Editing a nanobody against a Pseudomonas thioredoxin family protein

The target, a thioredoxin family protein from Pseudomonas: MSMISLHNPFTLKSLLERYEHHRPSLLLIRSESCPPCVELHPQLETLAGQWPRVDFYEFNVDTCADPQQDFELTQLFQWWGVKYLPSQIFLATGLTPDIISTRRLDVIERKLHALSRPAADLTPPGIQPR

The starting nanobody, numbered sequentially along its chain: QVQLVESGGGLVQAGGSLRLSCAASGSISSNSNMGWYRQAPGKQRELVATIGYGDGPQYADSVKGRFTISRDNAKNTVYLQMNSLKPEDTAVYYCRHSQVRGGIYSSYWGQGTQVTVSS

This is the structural model for those sequences.
Amino acid sequence: MSMISLHNPFTLKSLLERYEHHRPSLLLIRSESCPPCVELHPQLETLAGQWPRVDFYEFNVDTCADPQQDFELTQLFQWWGVKYLPSQIFLATGLTPDIISTRRLDVIERKLHALSRPAADLTPPGIQPR
Amino acid sequence: QVQLVESGGGLVQAGGSLRLSCAASGSISSNSNMGWYRQAPGKQRELVATIGYGDGPQYADSVKGRFTISRDNAKNTVYLQMNSLKPEDTAVYYCRHSQVRGGIYSSYWGQGTQVTVSS
């Protein structure tokens, strides 16, 4: 499973604002001008293959095509609290986006484990998602 | 704060050449991503070429083999060498600079330089 590339800040906005997510998701915010991003990106491509029930997205900020897209992206970063690159955003139905900024794959994997069992602590025993 | 100034545009006959320059003032990173975009009347702005830290030069299909992007980090300047120009290359050309410093993303656009290619 490879990461799905997002190229448009408005598509990114739609994803971040969505209440329902078909599957739990991880979104990488990156730039080719960001050495830690360049190092992390292939590691997440590999990790995506190990998590077939999680959708992996990536947004390269360098793909903004005009000043309006750059402005929209900046507004999204300010609104959601994306301060540093690389950033990882964890998405699941009914959960507020969880944003972190790390180079550490072990931190990302711990978040993925927690995300892959959404509401497990809130689901009564004997009732499981189909 | 970064300010970008494009120069080198003008009127040229089809088949001719121009070299665009984009000089950056202010604090820029040597590993920044710099690029050229263009906008023809009534059309959306489109990517022409980029050159960045993690990649070598990248080009739109419509300009491959005719245009060459390069950078001079000592002068904080990016160039676009445009050869074999065609009337469809007529546009305002904009320089874009983006960088991540201390993990923080920023981007800047120039004011644009007109390129007009007559048949």

All structures and binding effects described here were computed, and none was measured.

Trial 1. With N33S/Y53F/G54V, the modelled interface deteriorated. The binder's N33 had made a backbone hydrogen bond to target S33 and packed on target D62, while its Y53 lay against target P35 and V38. G54, also in CDR2, only grazed target E32 and V38. The variant could not be placed with confidence, so no single edit could be blamed, and the starting design remained the running best.

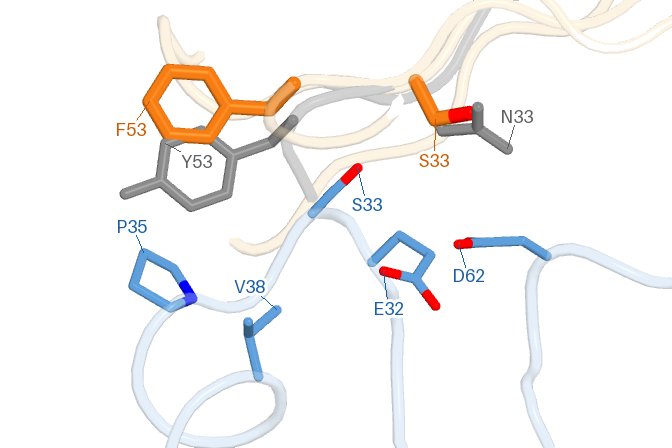
Y53F and N33S near target E32, S33, P35, V38 and D62, with old side chains in gray, new ones in orange and target residues in blue. These views use one predicted model apiece and draw its polar contacts as dashes; the discussion ignores those that don't recur across predictions.

Trial 2. D55N improved the modelled interface. The CDR2 aspartate had packed on target E32, putting negative charges side by side. Asparagine, nearly the same shape but neutral, kept the packing and formed a hydrogen bond to the glutamate. Relief of the repulsion was the likely benefit, and this became the running best.

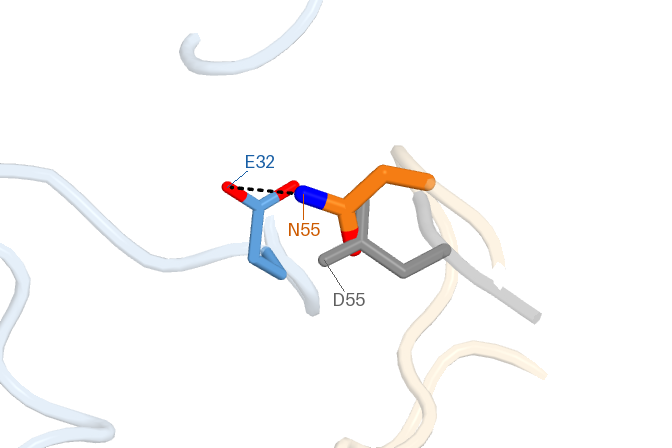
D55N beside target E32.

Trial 3. The modelled interface deteriorated sharply with G103F. This CDR3 glycine had paired, backbone to backbone, with target L85. Phenylalanine preserved that hydrogen bond and added packing on target Y84, but the binder's V100 came off L85 and its Y53 came off target P35 and V38. The ring seemed to be accommodated only by disturbing the fit elsewhere.

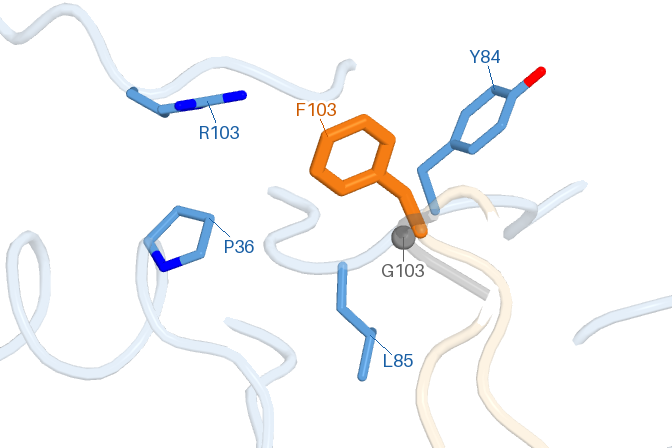
G103F with target P36, Y84, L85 and R103.

Trial 4. S98G/Q99I/S107I, all in CDR3, caused a large deterioration in the modelled interface. The binder's S98 and S107 had hydrogen-bonded to target D62 and D70, respectively, whereas Q99 hardly reached target S33. No reliable pose emerged. Taking hydroxyls away from these carboxylates was a plausible cost, though the edits were not separated.

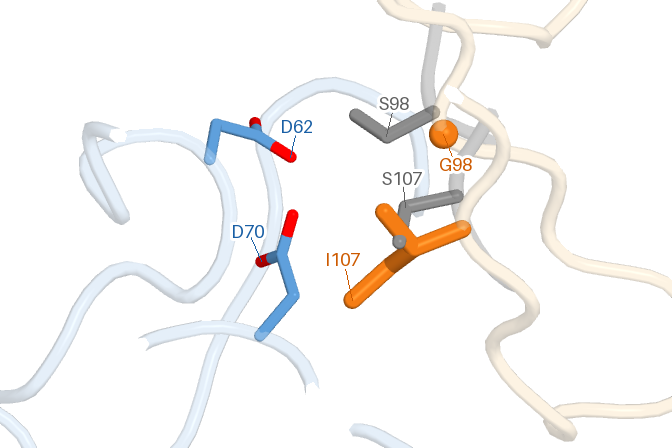
S98G and S107I with target D62 and D70.

Trial 5. N55G made the modelled interface deteriorate markedly. The asparagine had packed on target E32 and hydrogen-bonded to it, and the variant had no dependable placement to compare. The new glycine fell between the binder's G54 and G56, so the trouble may have been an overly flexible CDR2 rather than the missing contact itself.

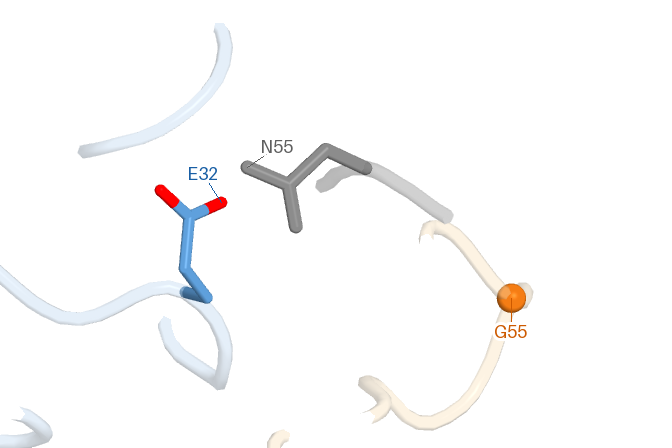
N55G near target E32, with the variant laid onto the earlier design's pose.

Trial 6. Under N31I/V100L/I104L, the modelled interface deteriorated greatly. The binder's V100 had sat against target S33, C34 and L85, with a backbone hydrogen bond to S33. Its I104 had packed on target Y84, and its N31 only brushed target E32, S33 and P35. The variant's position was uncertain. Leucine may have fitted poorly in the valine's site, but the other edits could also have contributed.

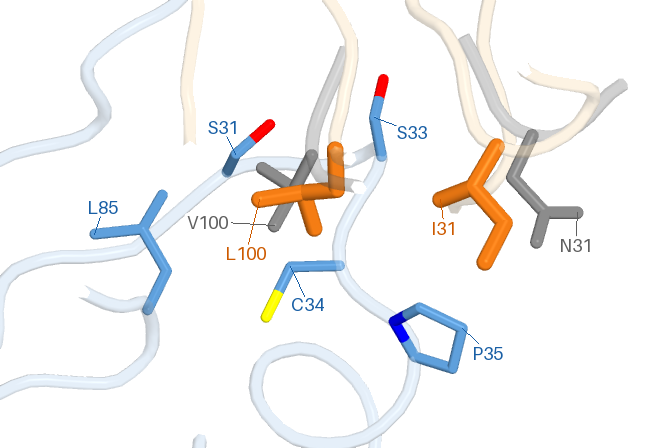
V100L and N31I with target S31, S33, C34, P35 and L85.

Trial 7. Y105D alone brought a severe deterioration of the modelled interface. The CDR3 tyrosine had covered target V61 and L85, and the aspartate variant gave no trustworthy pose. The edit removed an aromatic ring from a hydrophobic patch and put a negative charge near target D62 and D70, and both effects probably counted against it.

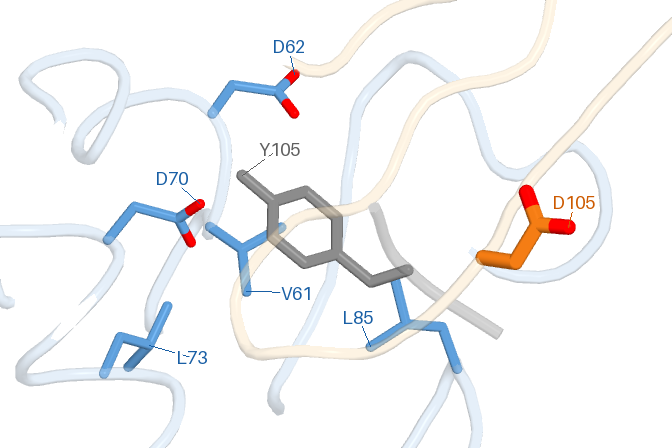
Y105D among target V61, D62, D70, L73 and L85.

Trial 8. With G103R, the modelled interface again deteriorated sharply. Arginine kept the glycine's backbone bond to target L85, packed on target Y84 and hydrogen-bonded to target S101, while the binder's V100 lost its packing on L85. Since an aromatic and a charged side chain had both fared badly despite adding contacts, bulk at this position looked like the common problem.

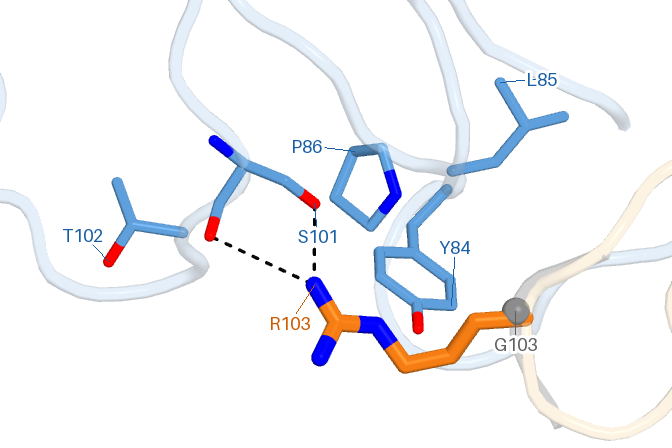
G103R with target Y84, L85, P86, S101 and T102.

Trial 9. G52P/Q99N/G103A led to a major deterioration in the modelled interface. The binder's G52 and Q99 had been at the fringes of target E32 and S33, respectively, and G103 had supplied the backbone bond to target L85. The variant could not be positioned reliably. Replacing glycines may have restricted the shapes available to CDR2 and CDR3, but this trial could not show whether alanine alone was too large at 103.

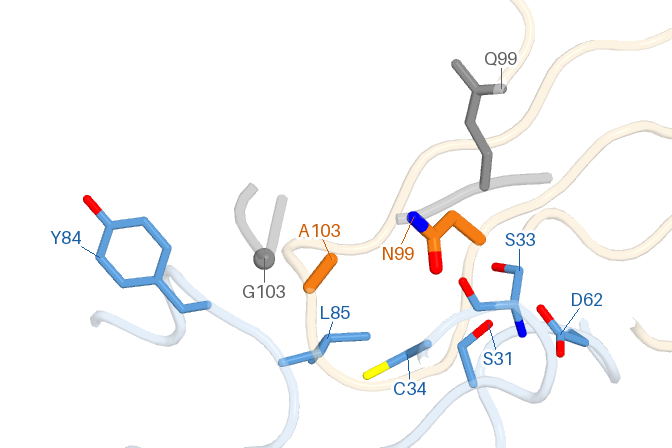
G103A and Q99N near target S33, Y84 and L85, with the variant superposed on the earlier design's pose.

Trial 10. S107R left the modelled interface essentially unchanged. Serine had hydrogen-bonded to target D70. Arginine packed on that residue, formed a salt bridge with it, and hydrogen-bonded to its backbone and to target T74. Elsewhere the binder's N31 gained packing on target P35 and its Y105 on target S31, but its R96 lost packing on target D62 and a bond to the backbone of target V61. Gains and losses apparently cancelled, and serine was retained.

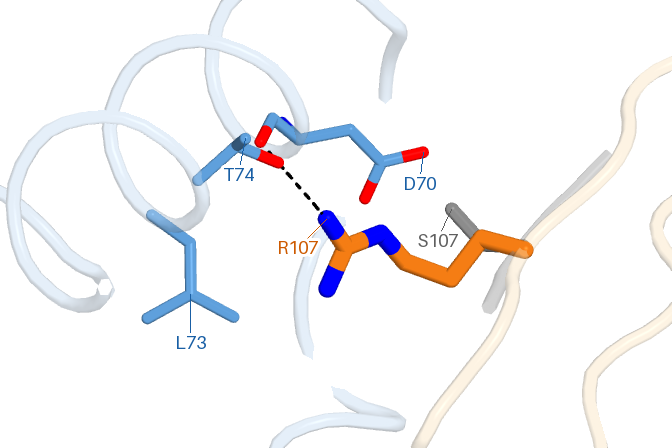
S107R with target D70, L73 and T74.

Trial 11. The modelled interface deteriorated heavily with Y53F/G54V/R96Y. The binder's Y53 and G54 had been making backbone hydrogen bonds with target E32, with the tyrosine ring on target P35 and V38. R96, in CDR3, had packed on target D62, bonded to the backbones of target V61 and D62, and formed a salt bridge with target D70. No convincing pose was found. Tyrosine could not supply that positive charge, although the CDR2 edits, already part of a setback in trial 1, were also suspect.

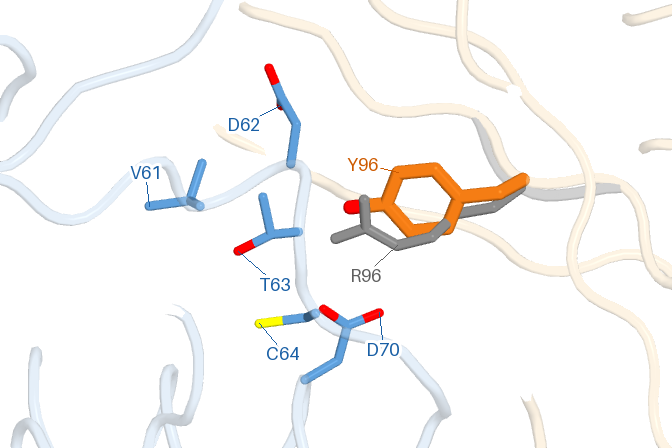
R96Y near target V61, D62, C64 and D70, with the variant laid onto the earlier design's pose.

Trial 12. Y53D/G103S/Y105D produced a steep deterioration in the modelled interface. The binder's tyrosines had covered nonpolar target residues, Y53 on P35 and V38 and Y105 on V61 and L85, while G103 paired with the L85 backbone. The variant's placement was unresolved. Y105D had been damaging enough by itself that little could be learned about the other edits.

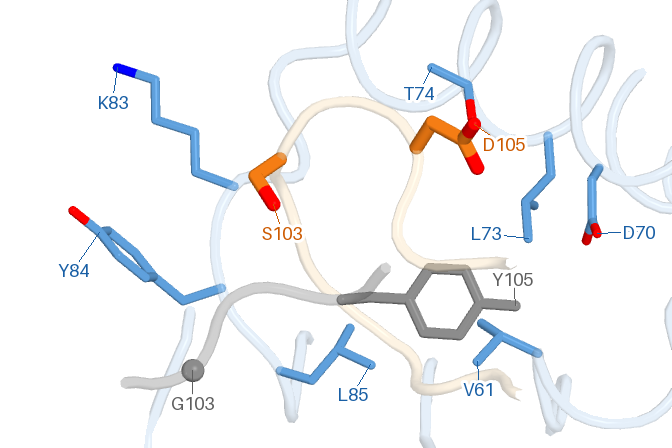
Y105D and G103S near target V61, D70, Y84 and L85, with the variant overlaid on the earlier design's pose.

Trial 13. With R96Y/Q99L/S107G, the modelled interface deteriorated by a wide margin. The binder's R96 and S107 had both engaged target D70, through a salt bridge and a hydrogen bond, and Q99 had been peripheral. There was no credible new pose. Losing both partners of this helix aspartate was a reasonable explanation, though not an isolated one.

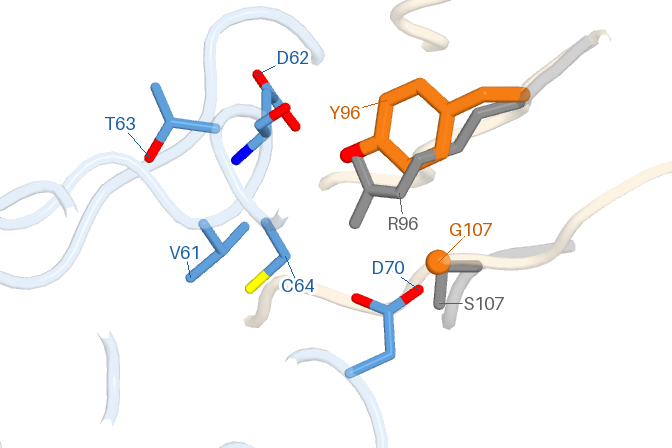
R96Y and S107G near target V61, D62 and D70, with the variant set onto the earlier design's pose.

Trial 14. R96M/Q99L/G103I also made the modelled interface deteriorate drastically. Methionine kept some of arginine's length but lacked the charge and hydrogen-bond donors that had served target V61, D62 and D70. Isoleucine added bulk where the binder's glycine had met target L85, and Q99 had little contact to lose. With no reliable pose, the damage could not be apportioned.

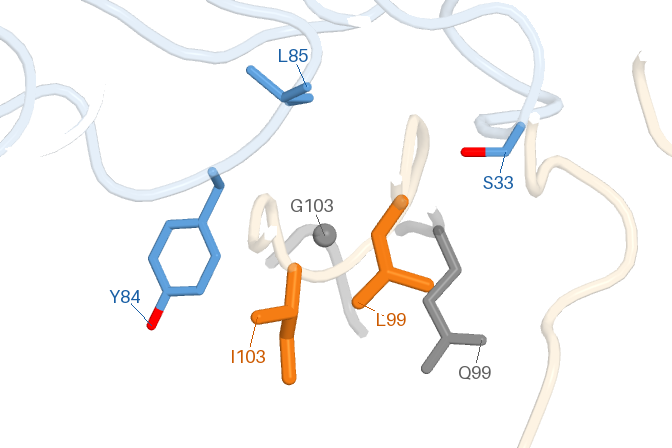
G103I and Q99L near target S33, Y84 and L85, with the variant laid onto the earlier design's pose.

Trial 15. After N55S, the modelled interface held about steady. Serine scarcely reached target E32, giving up the asparagine's packing and hydrogen bond at no evident cost. This suggested that trial 2 had gained mainly by removing a negative charge, and that glycine had suffered for a reason other than lost contact. Asparagine stayed in the running best.

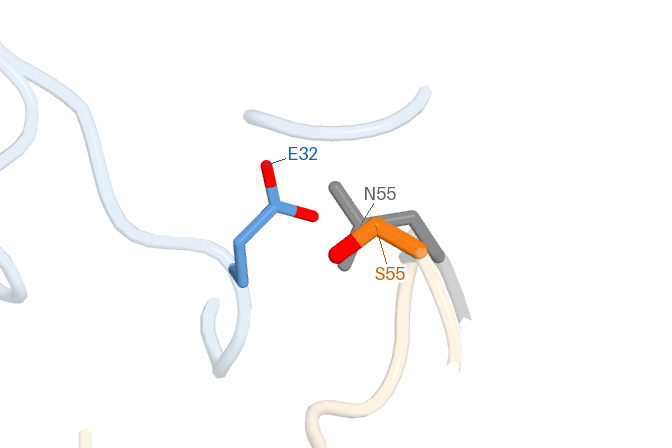
N55S beside target E32.

Trial 16. V100L on its own caused the modelled interface to deteriorate sharply. Valine had rested on target S33, C34 and L85, whereas leucine packed on target F77, V82, K83, Y84 and L85 in a shifted pose. The binder's N33 rearranged its contacts and its Q58 reached target E32, but its R45 left target D66 and its Y53 left target P35. The longer side chain probably did not fit the original site, which could also account for trial 6.

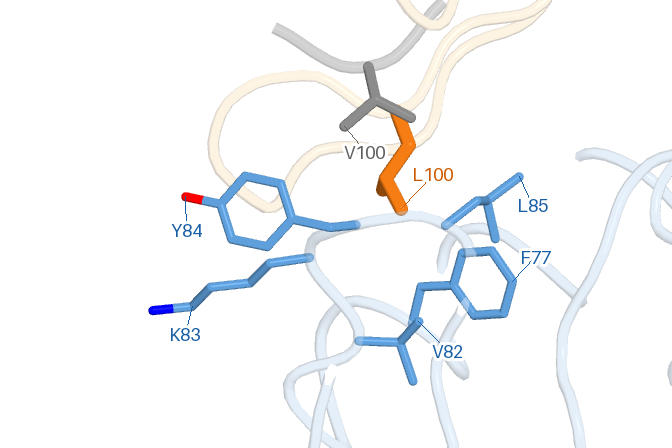
V100L with target F77, V82, K83, Y84 and L85, the old binder laid onto the new pose.

Trial 17. The modelled interface improved with V100T. Threonine kept the valine's backbone bond to target S33 and its packing on target C34, and added a side-chain hydrogen bond to S33, though it no longer packed on target L85. The binder's Y105 gained contacts with target S31 and D62 and its N31 with target P35, while its R96 lost the bond to target V61. A valine-sized side chain with a hydroxyl evidently suited this partly polar loop, and the edit joined D55N in the running best.

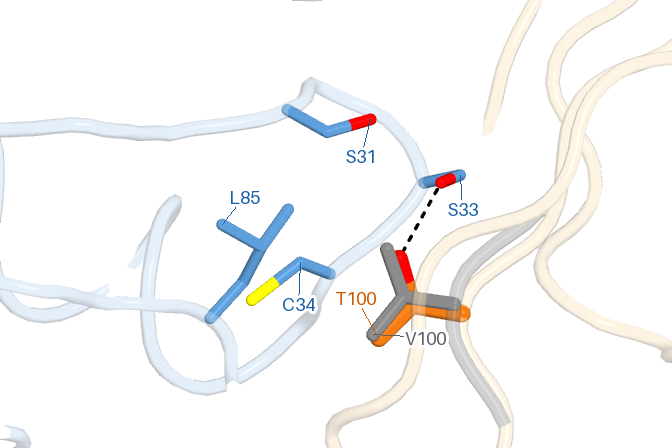
V100T with target S31, S33, C34 and L85.

Trial 18. S32P/N33S/G52N improved the modelled interface. In CDR1, the binder's N33 had by now only a loose association with target E32, S33 and D62, and its replacement serine packed on target S33. In CDR2, N52 packed on target E32, where glycine had made no steady contact. The binder's P32 barely met the target, like the serine before it, but may have stiffened CDR1. The edits were carried forward together, and none could be credited individually.

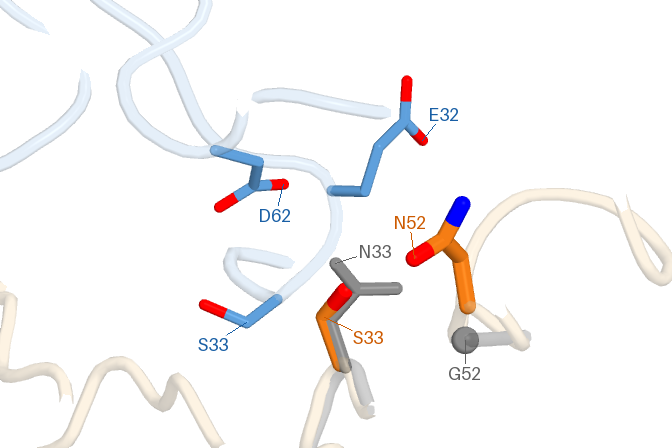
N33S and G52N with target E32, S33 and D62.

The best design overall carried S32P/N33S/G52N/D55N/V100T. Its modelled interface was greatly improved over the start, although it was predicted with only moderate confidence.

Its sequence: QVQLVESGGGLVQAGGSLRLSCAASGSISSNPSMGWYRQAPGKQRELVATINYGNGPQYADSVKGRFTISRDNAKNTVYLQMNSLKPEDTAVYYCRHSQTRGGIYSSYWGQGTQVTVSS

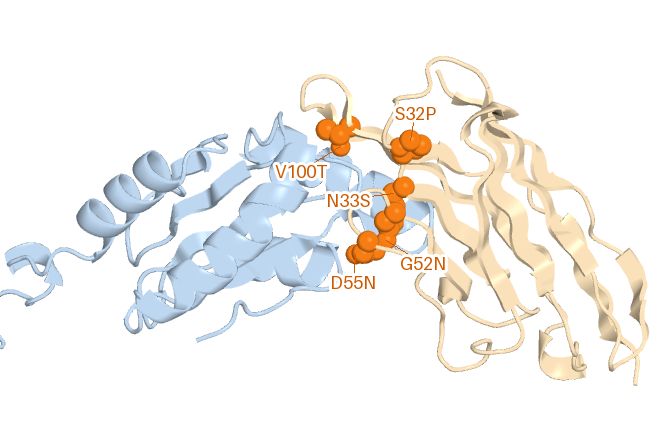
The whole final complex, with the target in pale blue, the binder in pale orange and the side chains that differ from the start as orange spheres.

The predictions favored a binder that met the acidic target residues D62 and D70 with positive charge and hydrogen-bond donors. The binder's R96, S98, Y105 and S107 did this, along with framework W109. Every variant lacking R96 fared badly, though always with other edits present, while an extra arginine at 107 brought no net gain. Aromatic side chains covered the nonpolar patches, with Y105 on target V61 and L85 and Y53 on target P35 and V38. The binder's I104 on target Y84, and its framework Y37, R45 and W109 around target A65 to P67, persisted but were never tested individually.

Along the target loop from E32 to C34, the models preferred compact, neutral, polar side chains: threonine at binder position 100, asparagine or serine at 55, and, as part of a combined edit, serine at 33 and asparagine at 52. At 103 they favored glycine, its backbone paired with target L85. They disfavored aspartate at 55 or 105, glycine at 55, leucine at 100 and bulky residues at 103, where new local contacts came at the expense of the wider fit.